# Shaping a minibinder for a putative pre-16S rRNA nuclease

The target is a putative pre-16S rRNA nuclease from Pseudomonadota. Its binding site spans several strands, their neighbouring loops and the end of a helix, and mixes hydrophobic, polar and charged side chains.

Target sequence: MSERSFLAFDFGTRTVGVASGNTLTGTATPLTSLALQGDARWGAITRLLAEWRPDAIVVGVPFHPDGAAHVNTRRARRFAADLASRYGLPVHEVDERYTTTAARERGATDLDAAAAAIILEQFLANGS

Starting minibinder, 94 residues: NREQRERIARGFEFLLRKLSHYLPPESVREYEASVEERMERLAREGTPGAYERLLEAVDEAQEQFTRAVSSPGVRQNFAFLAESVRTLIRRALA

A model of the two together, with the target as the first chain:
Amino acid sequence: MSERSFLAFDFGTRTVGVASGNTLTGTATPLTSLALQGDARWGAITRLLAEWRPDAIVVGVPFHPDGAAHVNTRRARRFAADLASRYGLPVHEVDERYTTTAARERGATDLDAAAAAIILEQFLANGS
Amino acid sequence: NREQRERIARGFEFLLRKLSHYLPPESVREYEASVEERMERLAREGTPGAYERLLEAVDEAQEQFTRAVSSPGVRQNFAFLAESVRTLIRRALA
């Protein structure tokens, strides 16, 4: 039983993109974007995790192009730590520097959810 | 071939695990038994018809899931999983 499912989050201060994927085909699909903050955001994430019960979580972490920490780098890492603490699931971080162009090349209409899917596909390709 | 059948079997095990979160245990057991029978037939026969019965089994899982779960997001997520399993079956048939 080595096949696993994931939810991936593209963290943002105003919105969080969400995607789902699995190891069967190594592909992911955009799910939704959460235009929520604070306790409302956590409530929505709790509902998503309870309903789907992924085996693990993936979080995108933004950096400046040269690899220097962005202000949102620390926020994304805190978000990942909070996910692990709240839900007791494995949480994996993915460097976002290579994801935005692929979302635009796909012609995505929900860029946040599409970015989360690309983050998850990058994670799956690296031999999760 | 044997490797392809094993991947398909793992795909159905994954579907079953997700179904077990939402369906009564007896429904899950009945579905599991049906899948096992179809997989045994595939192993014995290897015909296009045996693959079609597996594709039908994926449709049946999705129908049961949709009856049990009303959340559009959760339904969409299961549909993606179901399509992943169909992809494995179609690749093996091709």

All structures and binding outcomes here are computed, and none has been measured in the laboratory.

The binder meets the site mainly through two helices. Helix 1 lies beside the target's Glu3 to Ser5 and Glu51 to Asp55, while helix 4 covers the stretch from Ser20 to Leu31 and reaches Trp52. Each round makes one or two swaps in the template, the best design so far, and is judged against it. Swaps always refer to binder residues.

## Helix 1 and the charged loops

Round 1. What happens when F14S replaces a phenylalanine in helix 1 with serine?

Prediction: The swap is strongly deleterious. The binder's Phe14 rests against the target's Glu3, Arg4, Ser5, Asn22 and Leu24. With serine, the binder cannot be placed reliably on the target, which suggests that the broad ring is an anchor.

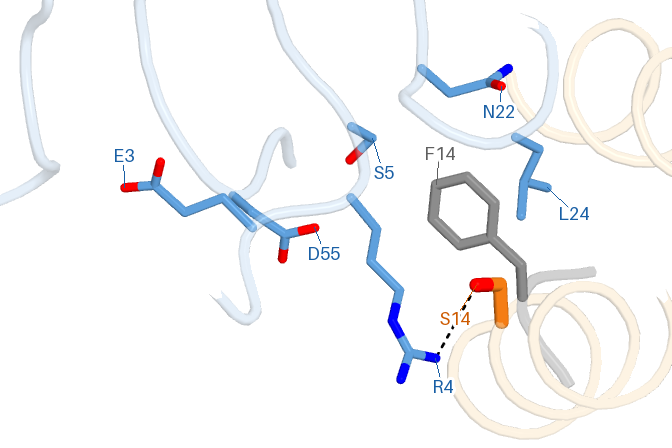
F14S, with the old side chain in gray, the new one in orange and target residues, including Glu3, Ser5 and Leu24, in blue. Here and below, any dashes link polar atoms that lie close in one sampled model; only those that persist from model to model count as bonds in the text.

Round 2. How does the design respond to R17Y, a turn along the same helix?

Prediction: The effect is strongly deleterious. The binder's Arg17 hydrogen-bonds to the backbone of target Glu3 and forms a salt bridge with Asp55. The variant has no dependable modelled arrangement, plausibly because an uncharged ring cannot do both jobs.

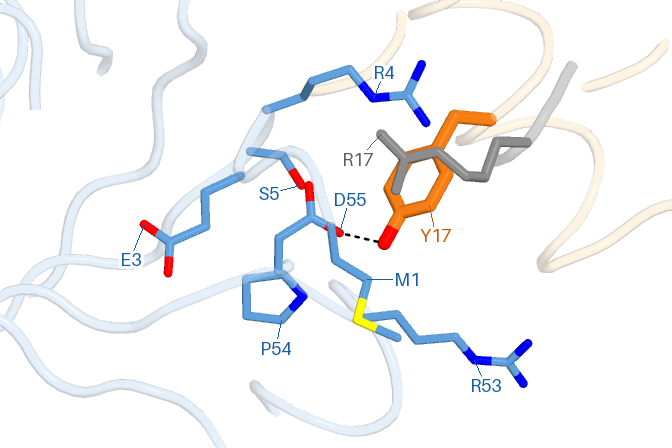
R17Y beside target residues including Glu3, Arg53 and Asp55.

Round 3. What does a negative charge do when introduced by H21E?

Prediction: It is beneficial, and H21E enters the template. The binder's His21 touches and hydrogen-bonds to target Arg53, whereas Glu21 forms a salt bridge with it. Charge pairing may explain the gain, although nearby contacts also shift: binder Asn77 gains a hydrogen bond to the target backbone, while Lys18 and Tyr22 lose such bonds.

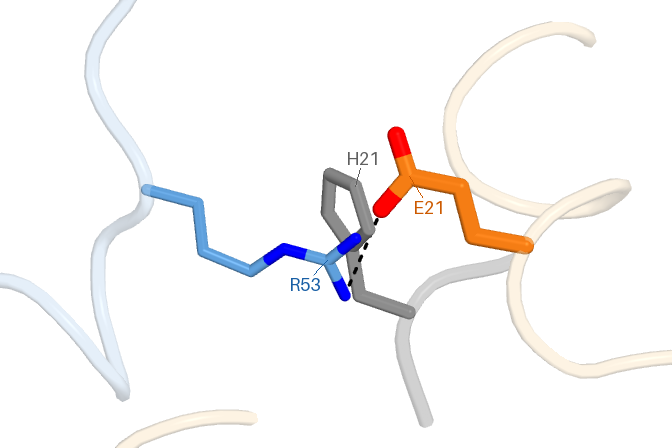
H21E next to the target's Arg53.

Round 4. How does tyrosine compare at the same position, in E21Y?

Prediction: This swap is deleterious, so Glu21 stays. Tyr21 leans against target Arg53 but cannot form the salt bridge. Since histidine also touches this arginine, an opposite charge seems worth more here than contact from a ring.

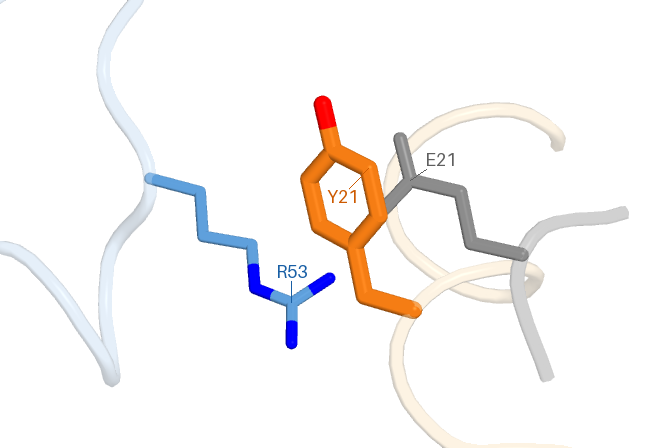
E21Y next to the target's Arg53.

## Around the target's Trp52 and Arg53

Round 5. What follows when V74R and N77E add two charges to helix 4?

Prediction: The pair is deleterious and is set aside. Arg74 keeps valine's contact with target Glu51 but brings a positive charge near target Arg53. Glu77 still touches target Trp52, without asparagine's hydrogen bond to its backbone. Repulsion, the missing bond or both could be responsible.

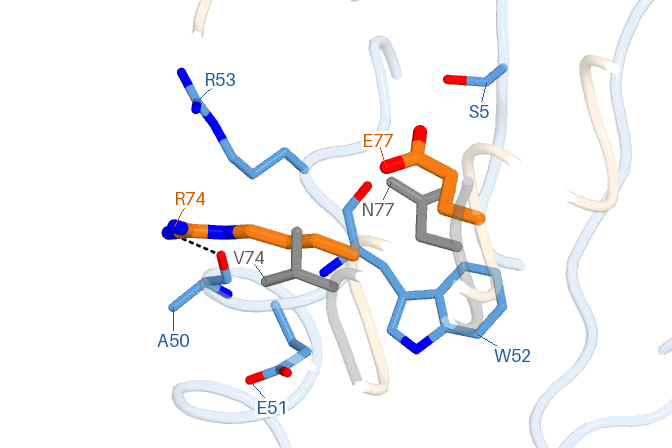
V74R and N77E near the target's Glu51, Trp52 and Arg53.

Round 6. What comes of shortening a helix 1 lysine with K18S?

Prediction: The result is strongly deleterious. In this template, Lys18 only grazes target Trp52 and Arg53, and Ser18 makes no lasting contact. Binder Arg10 and Phe14 also lose their hold on target Glu3. The local contacts do not explain so large an effect, but lysine may help position the helix.

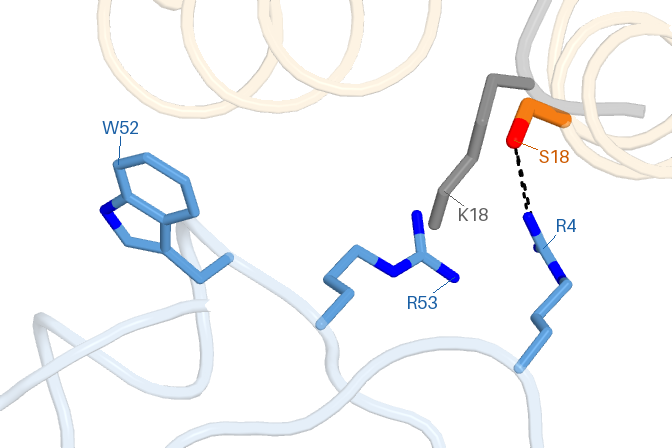
K18S with the target's Arg4, Trp52 and Arg53.

Round 7. How does E21Y fare alongside F80T in helix 4?

Prediction: Together they are strongly deleterious. Tyr21 again gives up the salt bridge to target Arg53. The binder's Phe80 spans target Ser20, Thr29, Leu31 and Trp52, whereas Thr80 just brushes Thr29. Because E21Y alone costs less, removing this ring probably adds to the damage.

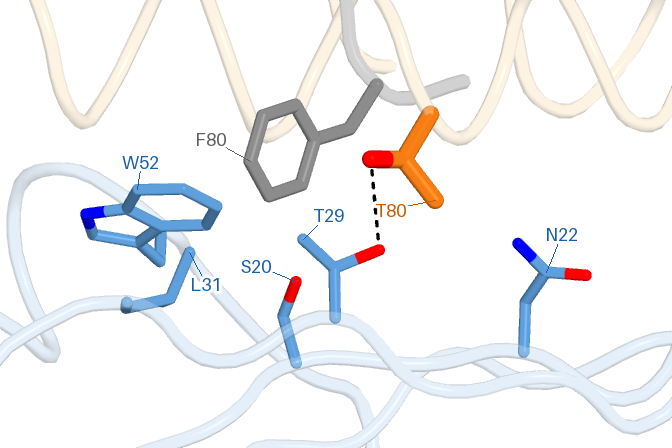
F80T among target residues including Ser20, Thr29, Leu31 and Trp52.

## Helix 4 across the strands and their connecting loop

Round 8. What does L88F, a larger hydrophobic residue late in helix 4, change?

Prediction: It is deleterious, and Leu88 remains. Both side chains sit against target Leu24, so the ring finds no new partner. Elsewhere, helix 1 gains contacts around target Trp52 while helix 4 loses some, hinting that the extra bulk shifts how the binder sits.

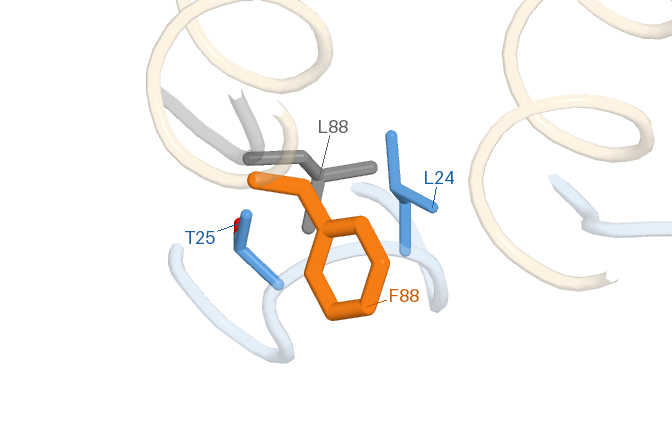
L88F beside the target's Leu24 and Thr25.

Round 9. What if F80W enlarges the aromatic side chain at position 80?

Prediction: The enlargement is deleterious. Of Phe80's target partners, Ser20, Thr29, Leu31 and Trp52, tryptophan keeps only Thr29. Its shape appears to fit this surface less well, despite offering more area.

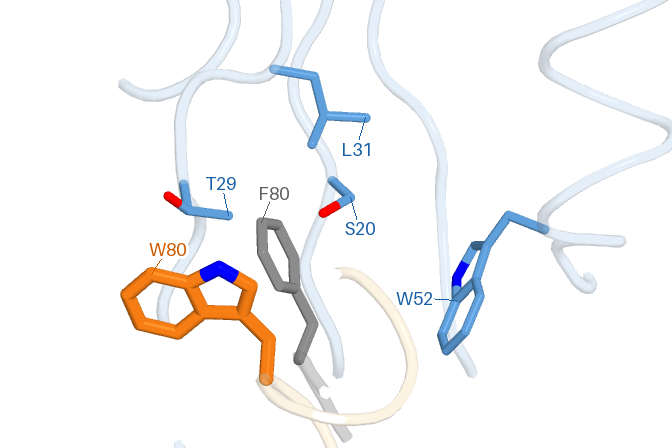
F80W with the target's Ser20, Thr29, Leu31 and Trp52.

Round 10. What is the effect of removing a hydroxyl group through S84A?

Prediction: The change is deleterious. Ala84 preserves the contact with target Leu24 but loses serine's hydrogen bond to target Asn22. That bond is the likeliest reason to prefer serine, since covering a polar group is costly unless it has a partner.

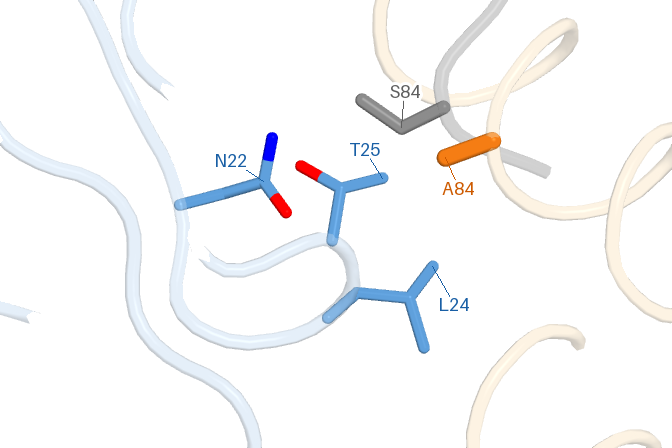
S84A near the target's Asn22, Leu24 and Thr25.

Round 11. What happens when V74S and L81H make two hydrophobic positions polar?

Prediction: The combination is beneficial, and both swaps join the template. Binder Leu81 hardly reaches target Leu24, whereas His81 nestles against Asn22 and hydrogen-bonds to it. Ser74 only skims target Glu51, which valine contacts more fully, and binder Lys18 gains a hydrogen bond to target Ser5. The histidine contacts offer a plausible explanation, but neither swap is tested alone.

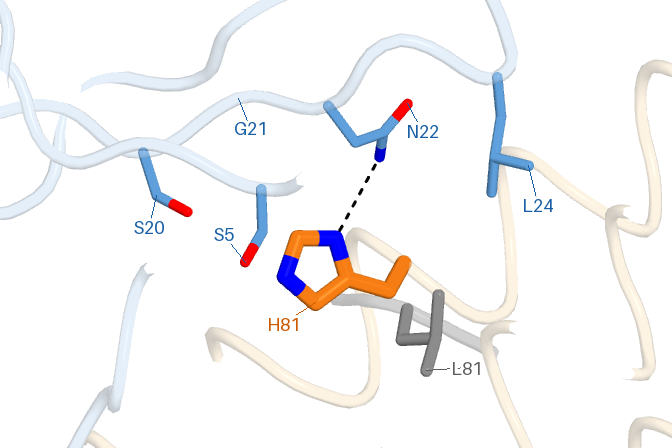
L81H among target residues including Ser20, Asn22 and Leu24.

Round 12. How do N77I and F80N, which reverse a polar and a hydrophobic position, affect the design?

Prediction: They are strongly deleterious as a pair. Ile77 touches target Ser20, Leu31 and Trp52 but cannot make asparagine's hydrogen bond to Ser20. Asn80 now bonds to that serine and still meets Thr29, yet loses the ring's contacts with target Gly21, Thr27 and Ala28. The two roles do not seem interchangeable, though each swap's share is unknown.

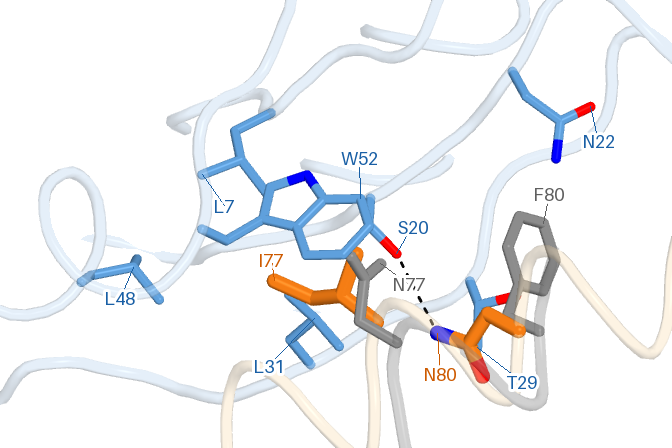
N77I and F80N near the target's Ser20, Thr29, Leu31 and Trp52.

## The edges of the site

Round 13. What does R10H do near the beginning of helix 1?

Prediction: This swap is deleterious. The binder's Arg10 lies along target Glu3 and forms a salt bridge with it, while His10 has only glancing contact with Arg4 and Leu24. Histidine is shorter and mostly uncharged, and a new salt bridge from binder Glu13 to target Arg4 apparently does not compensate.

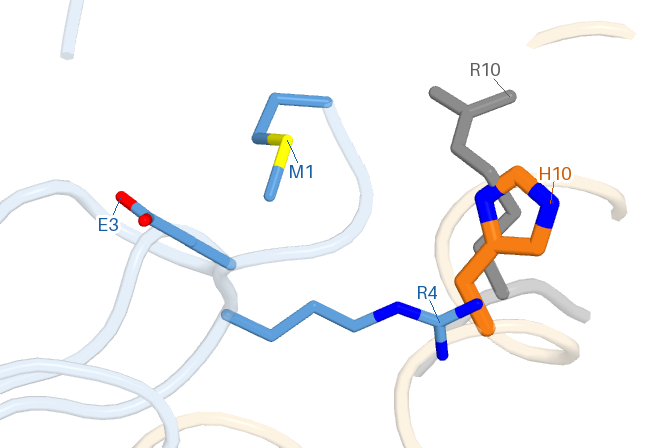
R10H with the target's Met1, Glu3 and Arg4.

Round 14. How does aspartate compare with serine in S84D?

Prediction: Aspartate is strongly deleterious. It keeps serine's interactions with target Asn22 and Leu24 and adds a hydrogen bond to Thr25, so the local contacts do not explain the result. Partly burying a charge may be costly. Elsewhere, hydrogen bonds rearrange, and binder Asn77 loses its bond to target Ser20.

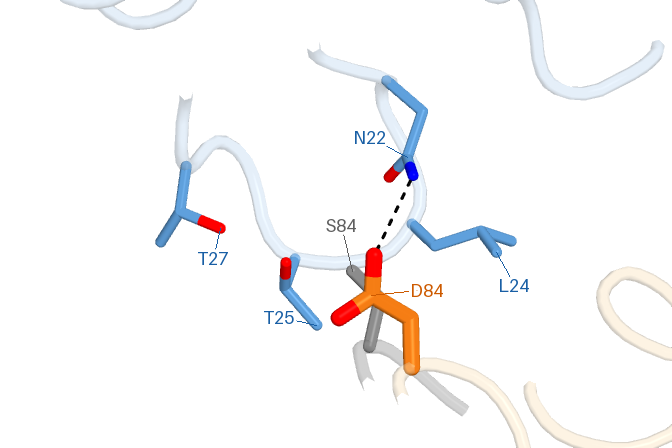
S84D beside the target's Asn22, Leu24, Thr25 and Thr27.

Round 15. What follows when G73R places a long, charged side chain early in helix 4?

Prediction: The addition is beneficial and is carried into the template. Gly73 scarcely meets target Trp52, whereas Arg73 stretches across Leu31, Thr32 and Leu48 and forms a salt bridge with Glu51. Arginine probably suits this patch because its hydrocarbon stem can cover leucines while its tip pairs with the acid. The gain comes even though binder Glu21 loses contacts with target Arg53.

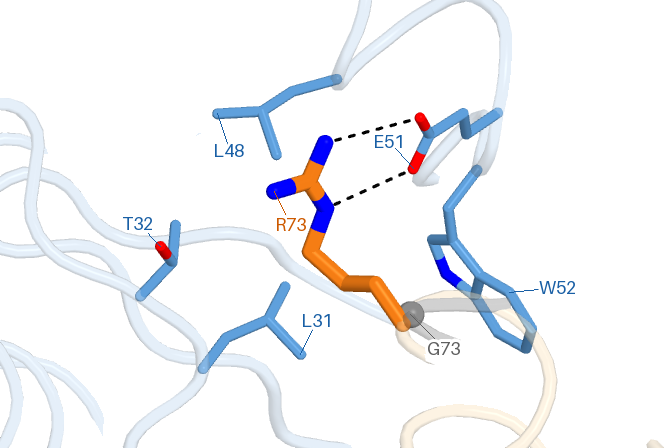
G73R among the target's Leu31, Thr32, Leu48, Glu51 and Trp52.

## Around the target's Ser5 and Asn22

Round 16. What changes when H81N substitutes a smaller hydrogen-bonding residue?

Prediction: The substitution is deleterious. In this template, His81 hydrogen-bonds to target Ser20 and Asn22 and fits against Gly21, Asn22 and Trp52. Asn81 retains only the bond to Asn22, suggesting that the ring's reach and surface matter along with its polarity.

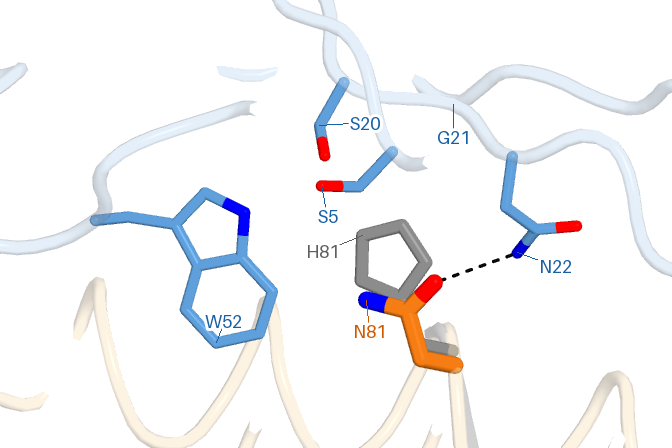
H81N near the target's Ser20, Gly21, Asn22 and Trp52.

Round 17. What is the joint effect of F14Q in helix 1 and F65Y in helix 3?

Prediction: It is strongly deleterious. Gln14 makes only faint contact where Phe14 covers target Glu3, Arg4, Ser5 and Leu24, and binder Arg10 and Arg17 lose their links to Glu3. Position 65 stays on the fringe of target Trp52 with either ring. Round 1 makes the loss of Phe14 the likelier cause, although F65Y may contribute.

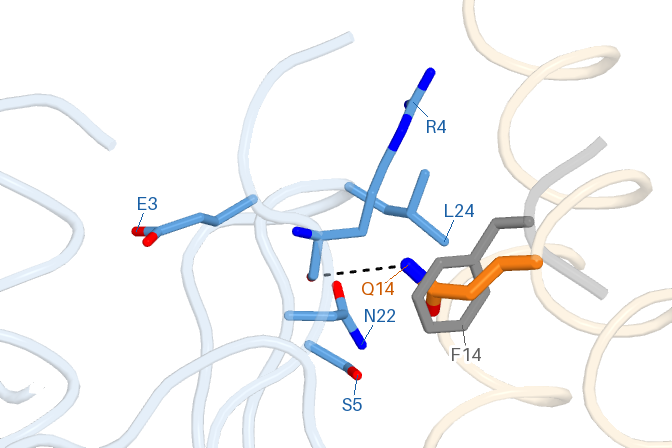
F14Q with the target's Glu3, Arg4, Ser5, Asn22 and Leu24.

Round 18. How does the design fare with H81T and R91Y, both in helix 4?

Prediction: The outcome is strongly deleterious, leaving the template unchanged. Thr81 lacks histidine's hydrogen bonds and only brushes target Asn22 and Leu24. Tyr91 loses arginine's marginal contact with target Thr25. The loss at position 81 is consistent with round 16, but the two effects cannot be separated.

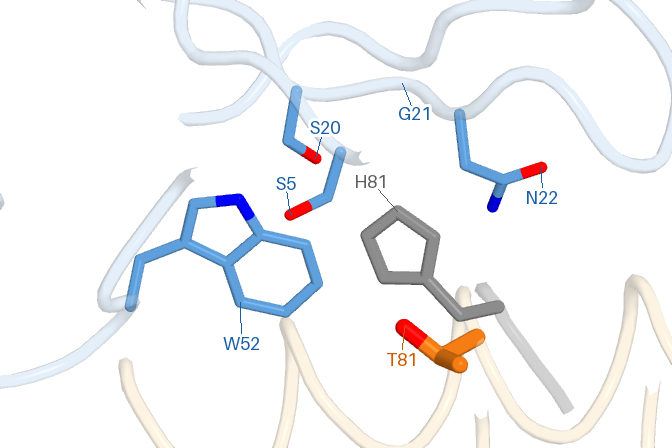
H81T near the target's Ser20, Gly21, Asn22 and Trp52.

## The interface as a whole

The best design in the series carries H21E, G73R, V74S and L81H, and is predicted to be far better than the starting design.

Final sequence: NREQRERIARGFEFLLRKLSEYLPPESVREYEASVEERMERLAREGTPGAYERLLEAVDEAQEQFTRAVSSPRSRQNFAFHAESVRTLIRRALA

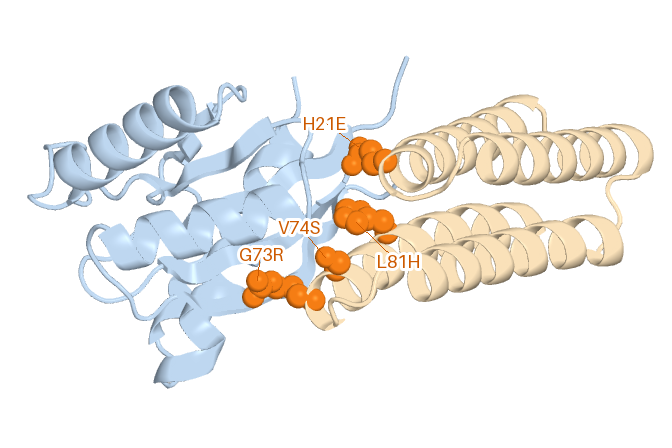
The final complex, with the target in pale blue, the binder in pale orange and the side chains that differ from the start as orange spheres.

On helix 1, the predictions favor phenylalanine at position 14 against the target's N-terminal segment and Leu24, flanked by arginines at 10 and 17 for target Glu3 and Asp55, and by lysine at 18. Glutamate is preferred at 21, near target Arg53, although its salt bridge does not persist in the final model.

On helix 4, they favor arginine at 73 for target Glu51 and the nearby leucines, phenylalanine at 80 over the strands, and leucine at 88 against target Leu24. The target's Ser20 and Asn22 are best served by hydrogen-bonding partners, supplied by binder Asn77, His81 and Ser84. Binder Ser74 accompanies His81, but its own value is untested.

The predictions disfavor small polar replacements for the binder's Phe14 or His81, shortening Lys18, and removing the charge at 10 or 17. They also disfavor extra bulk at 80 or 88, and either alanine or aspartate at 84. Across this site, they favor a side chain whose shape and polarity match its patch of the target over one that is merely larger.